Scientist: One loop lysine of this bacterial DUF2023 domain-containing protein meets both chains of our antibody Fv.

The target is: MATERIIPGEIRIFLNHIYEFKKGVRNMVLYTMSREHEEFAIRRLKNQKISYMIQEVGTNKINLFFGKPECMEAMRHIIIRPLNQLSAEEDFILGAMLGYDLCQQCKRYCNKKEGIKIAV

The starting design is: VH: EVQLVQSGAEVKKPGASVKVSCKASGYTSTNYFFHWVRQAPGQGLEWIGYIILSGGFTTYRRKFQGRVTMTADTSTSTVYMELSSLRSEDTAVYYCAREGPLYQPSDYLDYWGQGTLVTVSS VL: DVQVTQSPSSLSASVGDRVTITCRSSQSLLHDNGKNYLSWYLHKPGKAPQLLIYEASNRASGVPDRFSGSGSGTDFTLTISSLQPEDFATYYCQQSYDDLYTFGQGTKVEIK

Here is the predicted structure of the unmutated complex.
Amino acid sequence: MATERIIPGEIRIFLNHIYEFKKGVRNMVLYTMSREHEEFAIRRLKNQKISYMIQEVGTNKINLFFGKPECMEAMRHIIIRPLNQLSAEEDFILGAMLGYDLCQQCKRYCNKKEGIKIAV
Amino acid sequence: EVQLVQSGAEVKKPGASVKVSCKASGYTSTNYFFHWVRQAPGQGLEWIGYIILSGGFTTYRRKFQGRVTMTADTSTSTVYMELSSLRSEDTAVYYCAREGPLYQPSDYLDYWGQGTLVTVSS
Amino acid sequence: DVQVTQSPSSLSASVGDRVTITCRSSQSLLHDNGKNYLSWYLHKPGKAPQLLIYEASNRASGVPDRFSGSGSGTDFTLTISSLQPEDFATYYCQQSYDDLYTFGQGTKVEIK
């Protein structure tokens, strides 16, 4: 028998996101992971024919977006800056596309327009 | 209109290395998959591998693993393929080709460079 | 590794003939997204290869209607309904299911 390998926690979470996407639970996923796993993620997504985008976060992490082609095309126009530098409108669109709770996204949007910062 | 323009023909001796360039012109530097394909005289098309323009992620056919290195310069929208330890059977026309963008991979090659003849003679 | 094999290796035909070329894969190229990851290319000496068909049956932009692709899973066919003088070339199938873009060995279509 081949020796059992321990799958890193970040890889297991990534694979669960793919599973949920393929079940149709979501049309788009955003997952932040260590850059050391970038090659594994790209290879898996391309092999499974899933559209994706990668945004570097500092030197050690990536924001991995994947989902339906229509969603990725839209994200290409929105994710032109780091996520913490998005406009209130861009941030709202991202949250809506990720399927976040609409009322919470509306509150977040209104707070950003009024200049009130919300601790995450 | 997208055009892929490759470097000129090369003549090399066995054991040397060759580096072929492919510049994408006519459009901005959207992140694409760039492939290399060759055809030796009297032979069919042979896929070598691809590189993502930004980030440098590569996939190579197993036959070429260890002899091929692909690199990219995103500031000039240019990709490179270097083949080392050349043998006479590496004599071929080398093509670069483009697959759809990273966010919408197509899994087929719709734009091709004009080809670069590499001749390896003893 | 996924392998593809074309048949025949070469054929002779006349202008106006219907030509059929087959491509067989060692594994199914049909993905659970409903797409077959098989493409067809035309290649003439001294020119770059040209995409004809993608996803088994979709004609690429600018490709004449006489070219059609069919098949699914492991067996695929390229058909040229009425061969024209410019169609004498070598044709290749290519699988991309496993992200390794393997070409078939090619089918040379020669004038009779």

Colleague: That is target Lys49, near helical Lys46; numbering runs sequentially along each chain, without an antibody scheme. All structures and binding outcomes here are predictions, with no affinity measurements behind them.

Scientist: Heavy-chain Asp107 forms salt bridges with both lysines, and light-chain Tyr101 hydrogen-bonds to target Lys46. What do D107T and Y101G do?

Colleague: They bring a large predicted loss, with no reliable pose. Removing two partners of Lys46 together may be too costly.

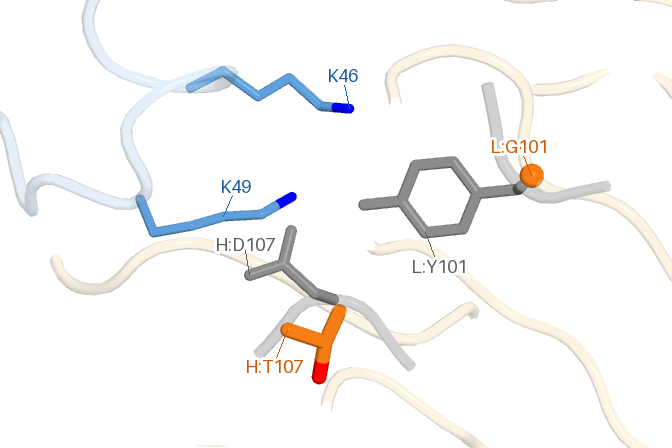
Heavy-chain D107T and light-chain Y101G beside target Lys46 and Lys49, with old side chains gray, new ones orange and target residues blue. Dashes in these pictures mark polar contacts in a single prediction; the text goes by what most predictions agree on, which may be fewer bonds.

Scientist: What about heavy-chain D107W with light-chain Y97W, where Tyr97's backbone hydrogen-bonds to target Lys49?

Colleague: Predicted binding is essentially unchanged, so the start remains the running best. Trp107 rests against Lys49 and Trp97 keeps the backbone bond, suggesting that Asp107's charge is dispensable.

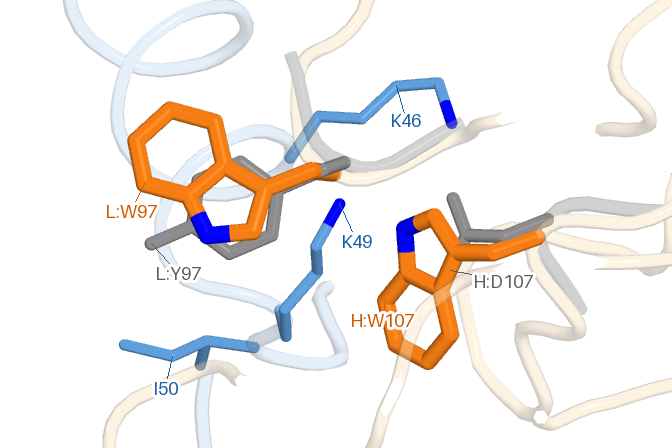
Heavy-chain D107W and light-chain Y97W beside target Lys46, Lys49 and Ile50.

Scientist: Heavy-chain Tyr50 lies against target Lys46, while light-chain His31 touches target Lys49 and bonds to Gln48's backbone. How do Y50N and H31T fare?

Colleague: The predicted loss is large, and the binding position uncertain. Both shorter side chains may fail to reach the lysines.

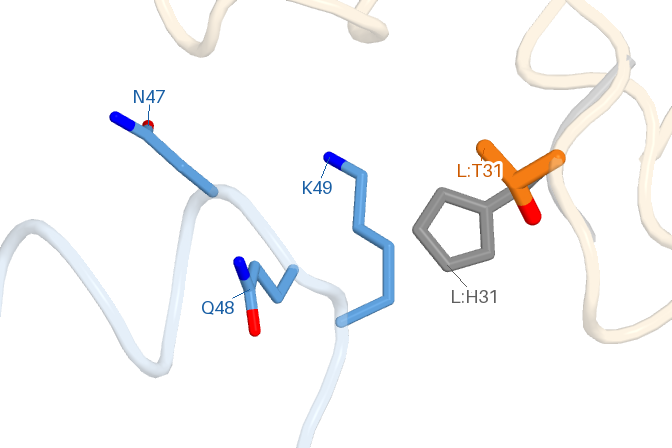
Light-chain H31T, overlaid on the earlier pose, near target Gln48 and Lys49.

Scientist: Heavy-chain Phe57 covers target Glu39, Ile42 and Arg43, and heavy-chain Glu99 pairs with target Lys46. And with F57Q and E99R?

Colleague: A large predicted loss follows, without a dependable structure. Arginine probably repels Lys46, and glutamine offers the helix less hydrophobic surface.

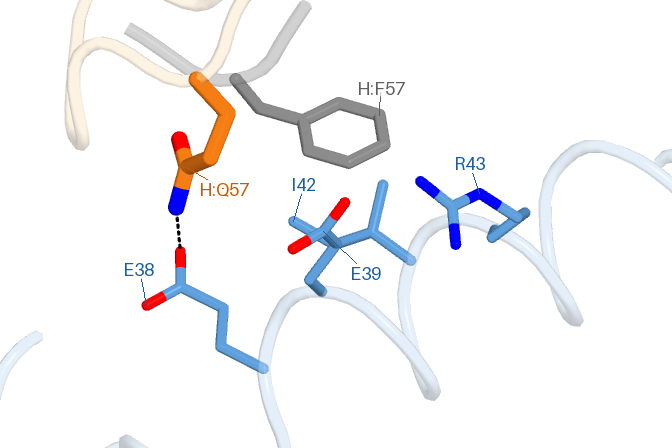
Heavy-chain F57Q beside target Glu39, Ile42 and Arg43.

Scientist: Take heavy-chain F33Y and Y103T with light-chain H31D. On the target, Phe33 touches Lys46, His31 meets Gln48 and Lys49, and Tyr103 lies on Met53 and Arg76, hydrogen-bonding to Glu73 and Arg76.

Colleague: Together they give a large predicted loss and no trustworthy pose. Threonine probably cannot span Tyr103's patch, though any of the three could contribute.

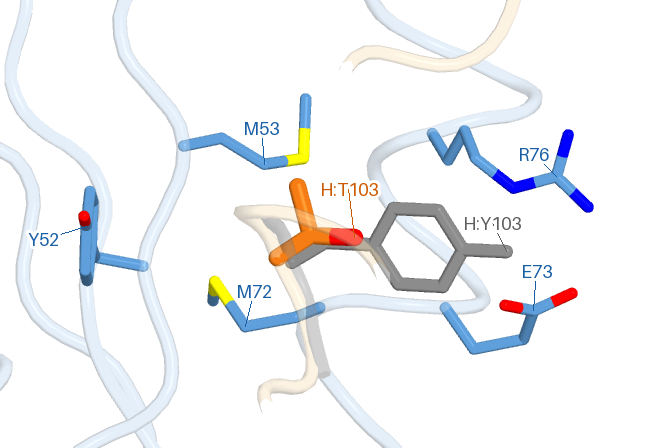
Heavy-chain Y103T, overlaid on the earlier pose, near target Met53, Glu73 and Arg76.

Scientist: Light-chain His31 and Tyr37 both flank target Lys49. What happens with H31L and Y37D?

Colleague: The pose becomes uncertain, with a large predicted loss. Aspartate might attract lysine, but apparently cannot compensate for removing two rings and the bond to target Gln48.

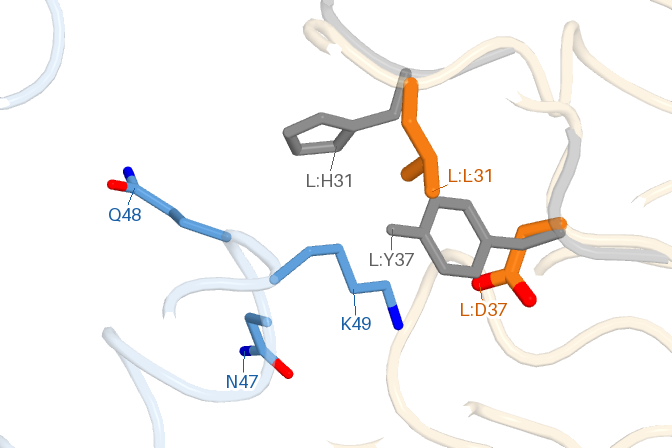
Light-chain H31L and Y37D, overlaid on the earlier pose, near target Gln48 and Lys49.

Scientist: Suppose heavy-chain Y103W and D107T join light-chain H31Q. That changes the partners of the target's Met53 patch, both lysines and Gln48.

Colleague: This is a predicted gain, and all three enter the running best. Trp103 contacts target Met53, Met72 and Arg76, while its backbone bonds to Ser51 and Tyr52. Heavy-chain Leu102 also pairs with that tyrosine's backbone. Thr107 and Gln31 touch Lys49 without the old polar bonds.

Better pairing along the target strand may explain the gain. Since D107T is tolerated here, light-chain Y101G looks the likelier cause of their earlier joint loss.

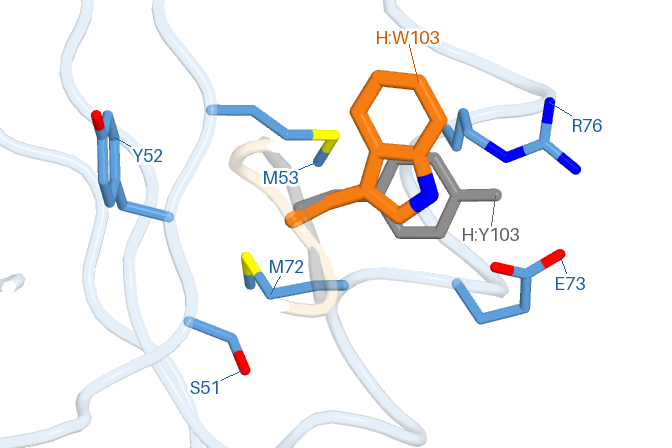
Heavy-chain Y103W beside target Ser51, Tyr52, Met53, Met72 and Arg76.

Scientist: Heavy-chain Pro105 sits against target Ser51, and light-chain Ser96 bonds through its backbone to target Lys49. What comes of P105A and S96G?

Colleague: A large predicted gain carries both into the running best. Ala105 touches Lys49, and Gly96 keeps the backbone bond. Heavy-chain Gln104 gains a hydrogen bond to target Glu73, and light-chain Gln31 and Asn33 bond to the target backbone at Gln48 and Lys49. Smaller, more flexible residues may let the loops settle, but neither mutation can be credited alone.

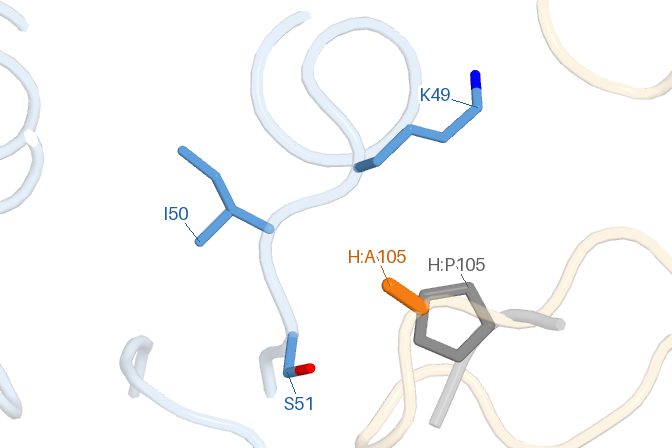
Heavy-chain P105A beside target Lys49, Ile50 and Ser51.

Scientist: Consider heavy-chain F57R with light-chain N33Q and D99L. On the target, Phe57 now covers Glu38, Glu39 and Ile42, Asn33 bonds to Lys49, and Asp99 grazes Lys46 and Asn47.

Colleague: That variant shows a large predicted loss and cannot be placed reliably. Despite the nearby glutamates, arginine may suit Ile42 poorly, and the longer glutamine may misplace a hydrogen bond.

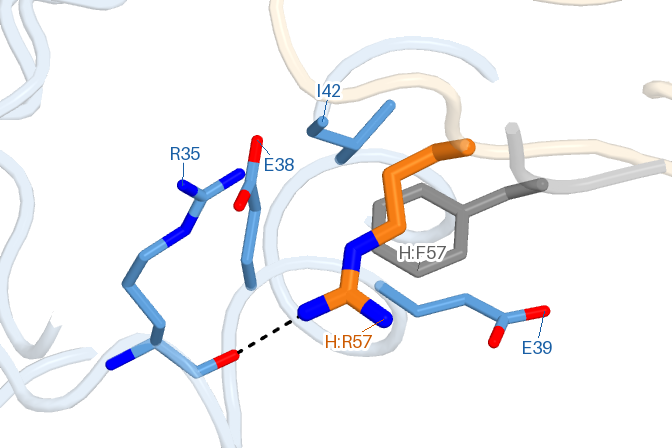
Heavy-chain F57R beside target Glu38, Glu39 and Ile42.

Scientist: Heavy-chain Trp103 pairs with the target strand, heavy-chain Gln104 bonds to target Pro69 and Glu73, and light-chain Tyr37 flanks Lys49. What of W103P, Q104L and Y37L?

Colleague: They produce a large predicted loss, leaving no credible pose. Proline lacks a backbone amide hydrogen and leucine's side chain cannot hydrogen-bond, so several contacts probably fail together.

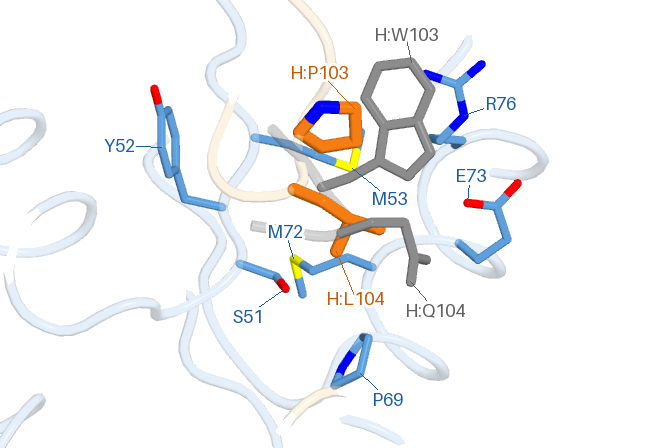
Heavy-chain W103P and Q104L beside target Tyr52, Pro69 and Glu73.

Scientist: How about heavy-chain F57Y, over target Ile42, with light-chain G96E, where glycine's backbone holds target Lys49?

Colleague: It is a predicted loss. Tyr57 keeps the same neighbors and Glu96 forms a salt bridge with Lys49. However, light-chain Gln31 and Asn33 lose their bonds to the target backbone, and light-chain Asp32 loses its salt bridge to target Lys22. The added bulk may displace that light-chain loop.

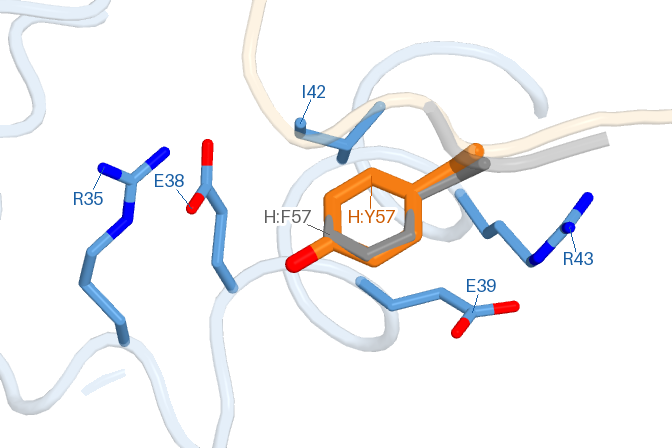
Heavy-chain F57Y beside target Glu38, Glu39 and Ile42.

Scientist: Heavy-chain Leu102 lies along target Tyr52, while light-chain Asp32 and Gly96 hold target Lys22 and Lys49. What do L102V, D32Q and G96L give?

Colleague: A large predicted loss, with the pose unresolved. Valine's branching may disturb strand pairing, and leucine may crowd position 96.

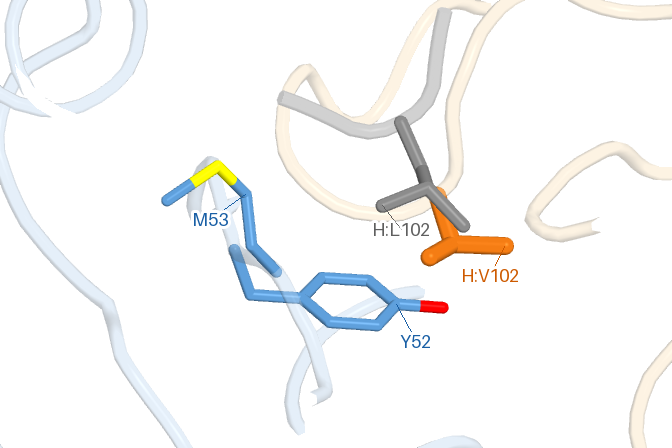
Heavy-chain L102V, overlaid on the earlier pose, near target Tyr52 and Met53.

Scientist: And heavy-chain A105V with light-chain Y101A? Ala105 touches target Lys49, and Tyr101 bonds to target Lys46.

Colleague: Here too the predicted loss is large, and no reliable complex emerges. Both variants lacking Tyr101 fare badly, suggesting it matters, although valine could also crowd Lys49.

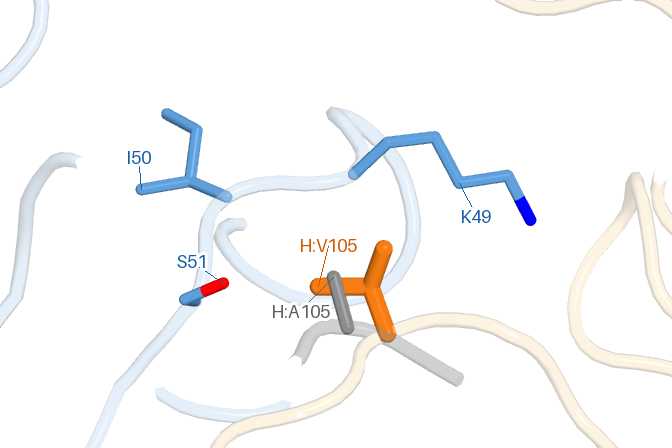
Heavy-chain A105V beside target Lys49, Ile50 and Ser51.

Scientist: Heavy-chain Ile52 only brushes target Ile42 and Tyr52, as light-chain Asp99 does target Lys46 and Asn47. What follows from I52L and D99I?

Colleague: Predicted binding holds about level, and neither is kept. Leu52 rests on Ile42, Ile99 skims target Arg43, and light-chain Gln31 shifts its bond from target Gln48 to Asn47. These small exchanges may balance out.

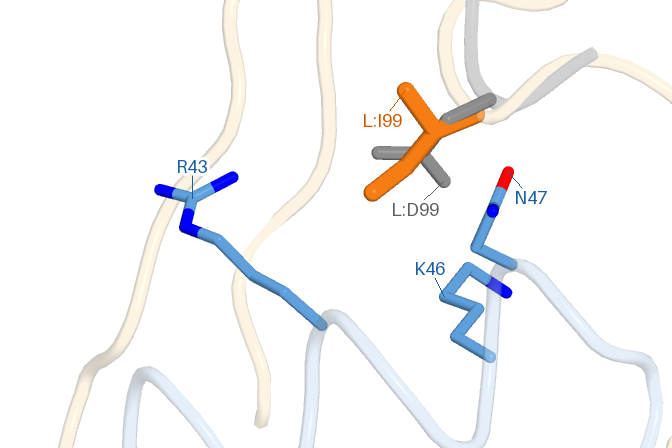
Light-chain D99I beside target Arg43, Lys46 and Asn47.

Scientist: What about heavy-chain I52Y at that same marginal contact, with light-chain Q31H, where glutamine meets target Gln48 and Lys49?

Colleague: The pair yields a predicted gain and joins the running best. The new tyrosine lies against target Ile42, and the restored histidine keeps glutamine's contacts, though the salt bridge to target Lys22 disappears. Leucine also reaches Ile42, so that contact alone does not explain the gain; either ring may fit more snugly.

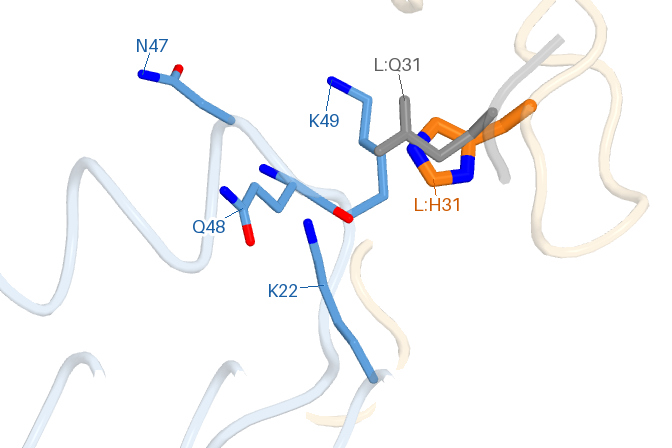
Light-chain Q31H beside target Lys22, Gln48 and Lys49.

Scientist: Which design is best overall?

Colleague: That one, a large predicted gain over the start, carrying heavy-chain I52Y, Y103W, P105A and D107T with light-chain S96G.

Its sequence is: VH: EVQLVQSGAEVKKPGASVKVSCKASGYTSTNYFFHWVRQAPGQGLEWIGYIYLSGGFTTYRRKFQGRVTMTADTSTSTVYMELSSLRSEDTAVYYCAREGPLWQASTYLDYWGQGTLVTVSS VL: DVQVTQSPSSLSASVGDRVTITCRSSQSLLHDNGKNYLSWYLHKPGKAPQLLIYEASNRASGVPDRFSGSGSGTDFTLTISSLQPEDFATYYCQQGYDDLYTFGQGTKVEIK

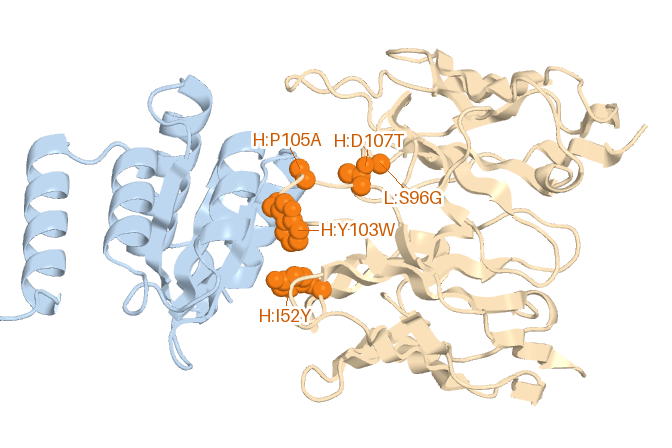
The final complex, with the target pale blue, the binder pale orange and side chains that differ from the start as orange spheres.

Scientist: So what does this target want from a binder?

Colleague: The predictions favor enclosing both lysines. Target Lys46 takes the acid of heavy-chain Glu99 and the rings of heavy-chain Phe33 and Tyr50, and light-chain Tyr101 seems worth keeping. Target Lys49 takes light-chain His31 and Tyr37 plus backbone hydrogen bonds, with small residues at light-chain 96 and heavy-chain 105.

They also favor heavy-chain Leu102 and Trp103 along the target strand, and aromatics at heavy-chain 52 and 57 over target Ile42. They disfavor positive charge facing Lys46, bulk at light-chain 96 and stripping rings from around the lysines. Because every variant combines mutations, each single-position preference remains an inference.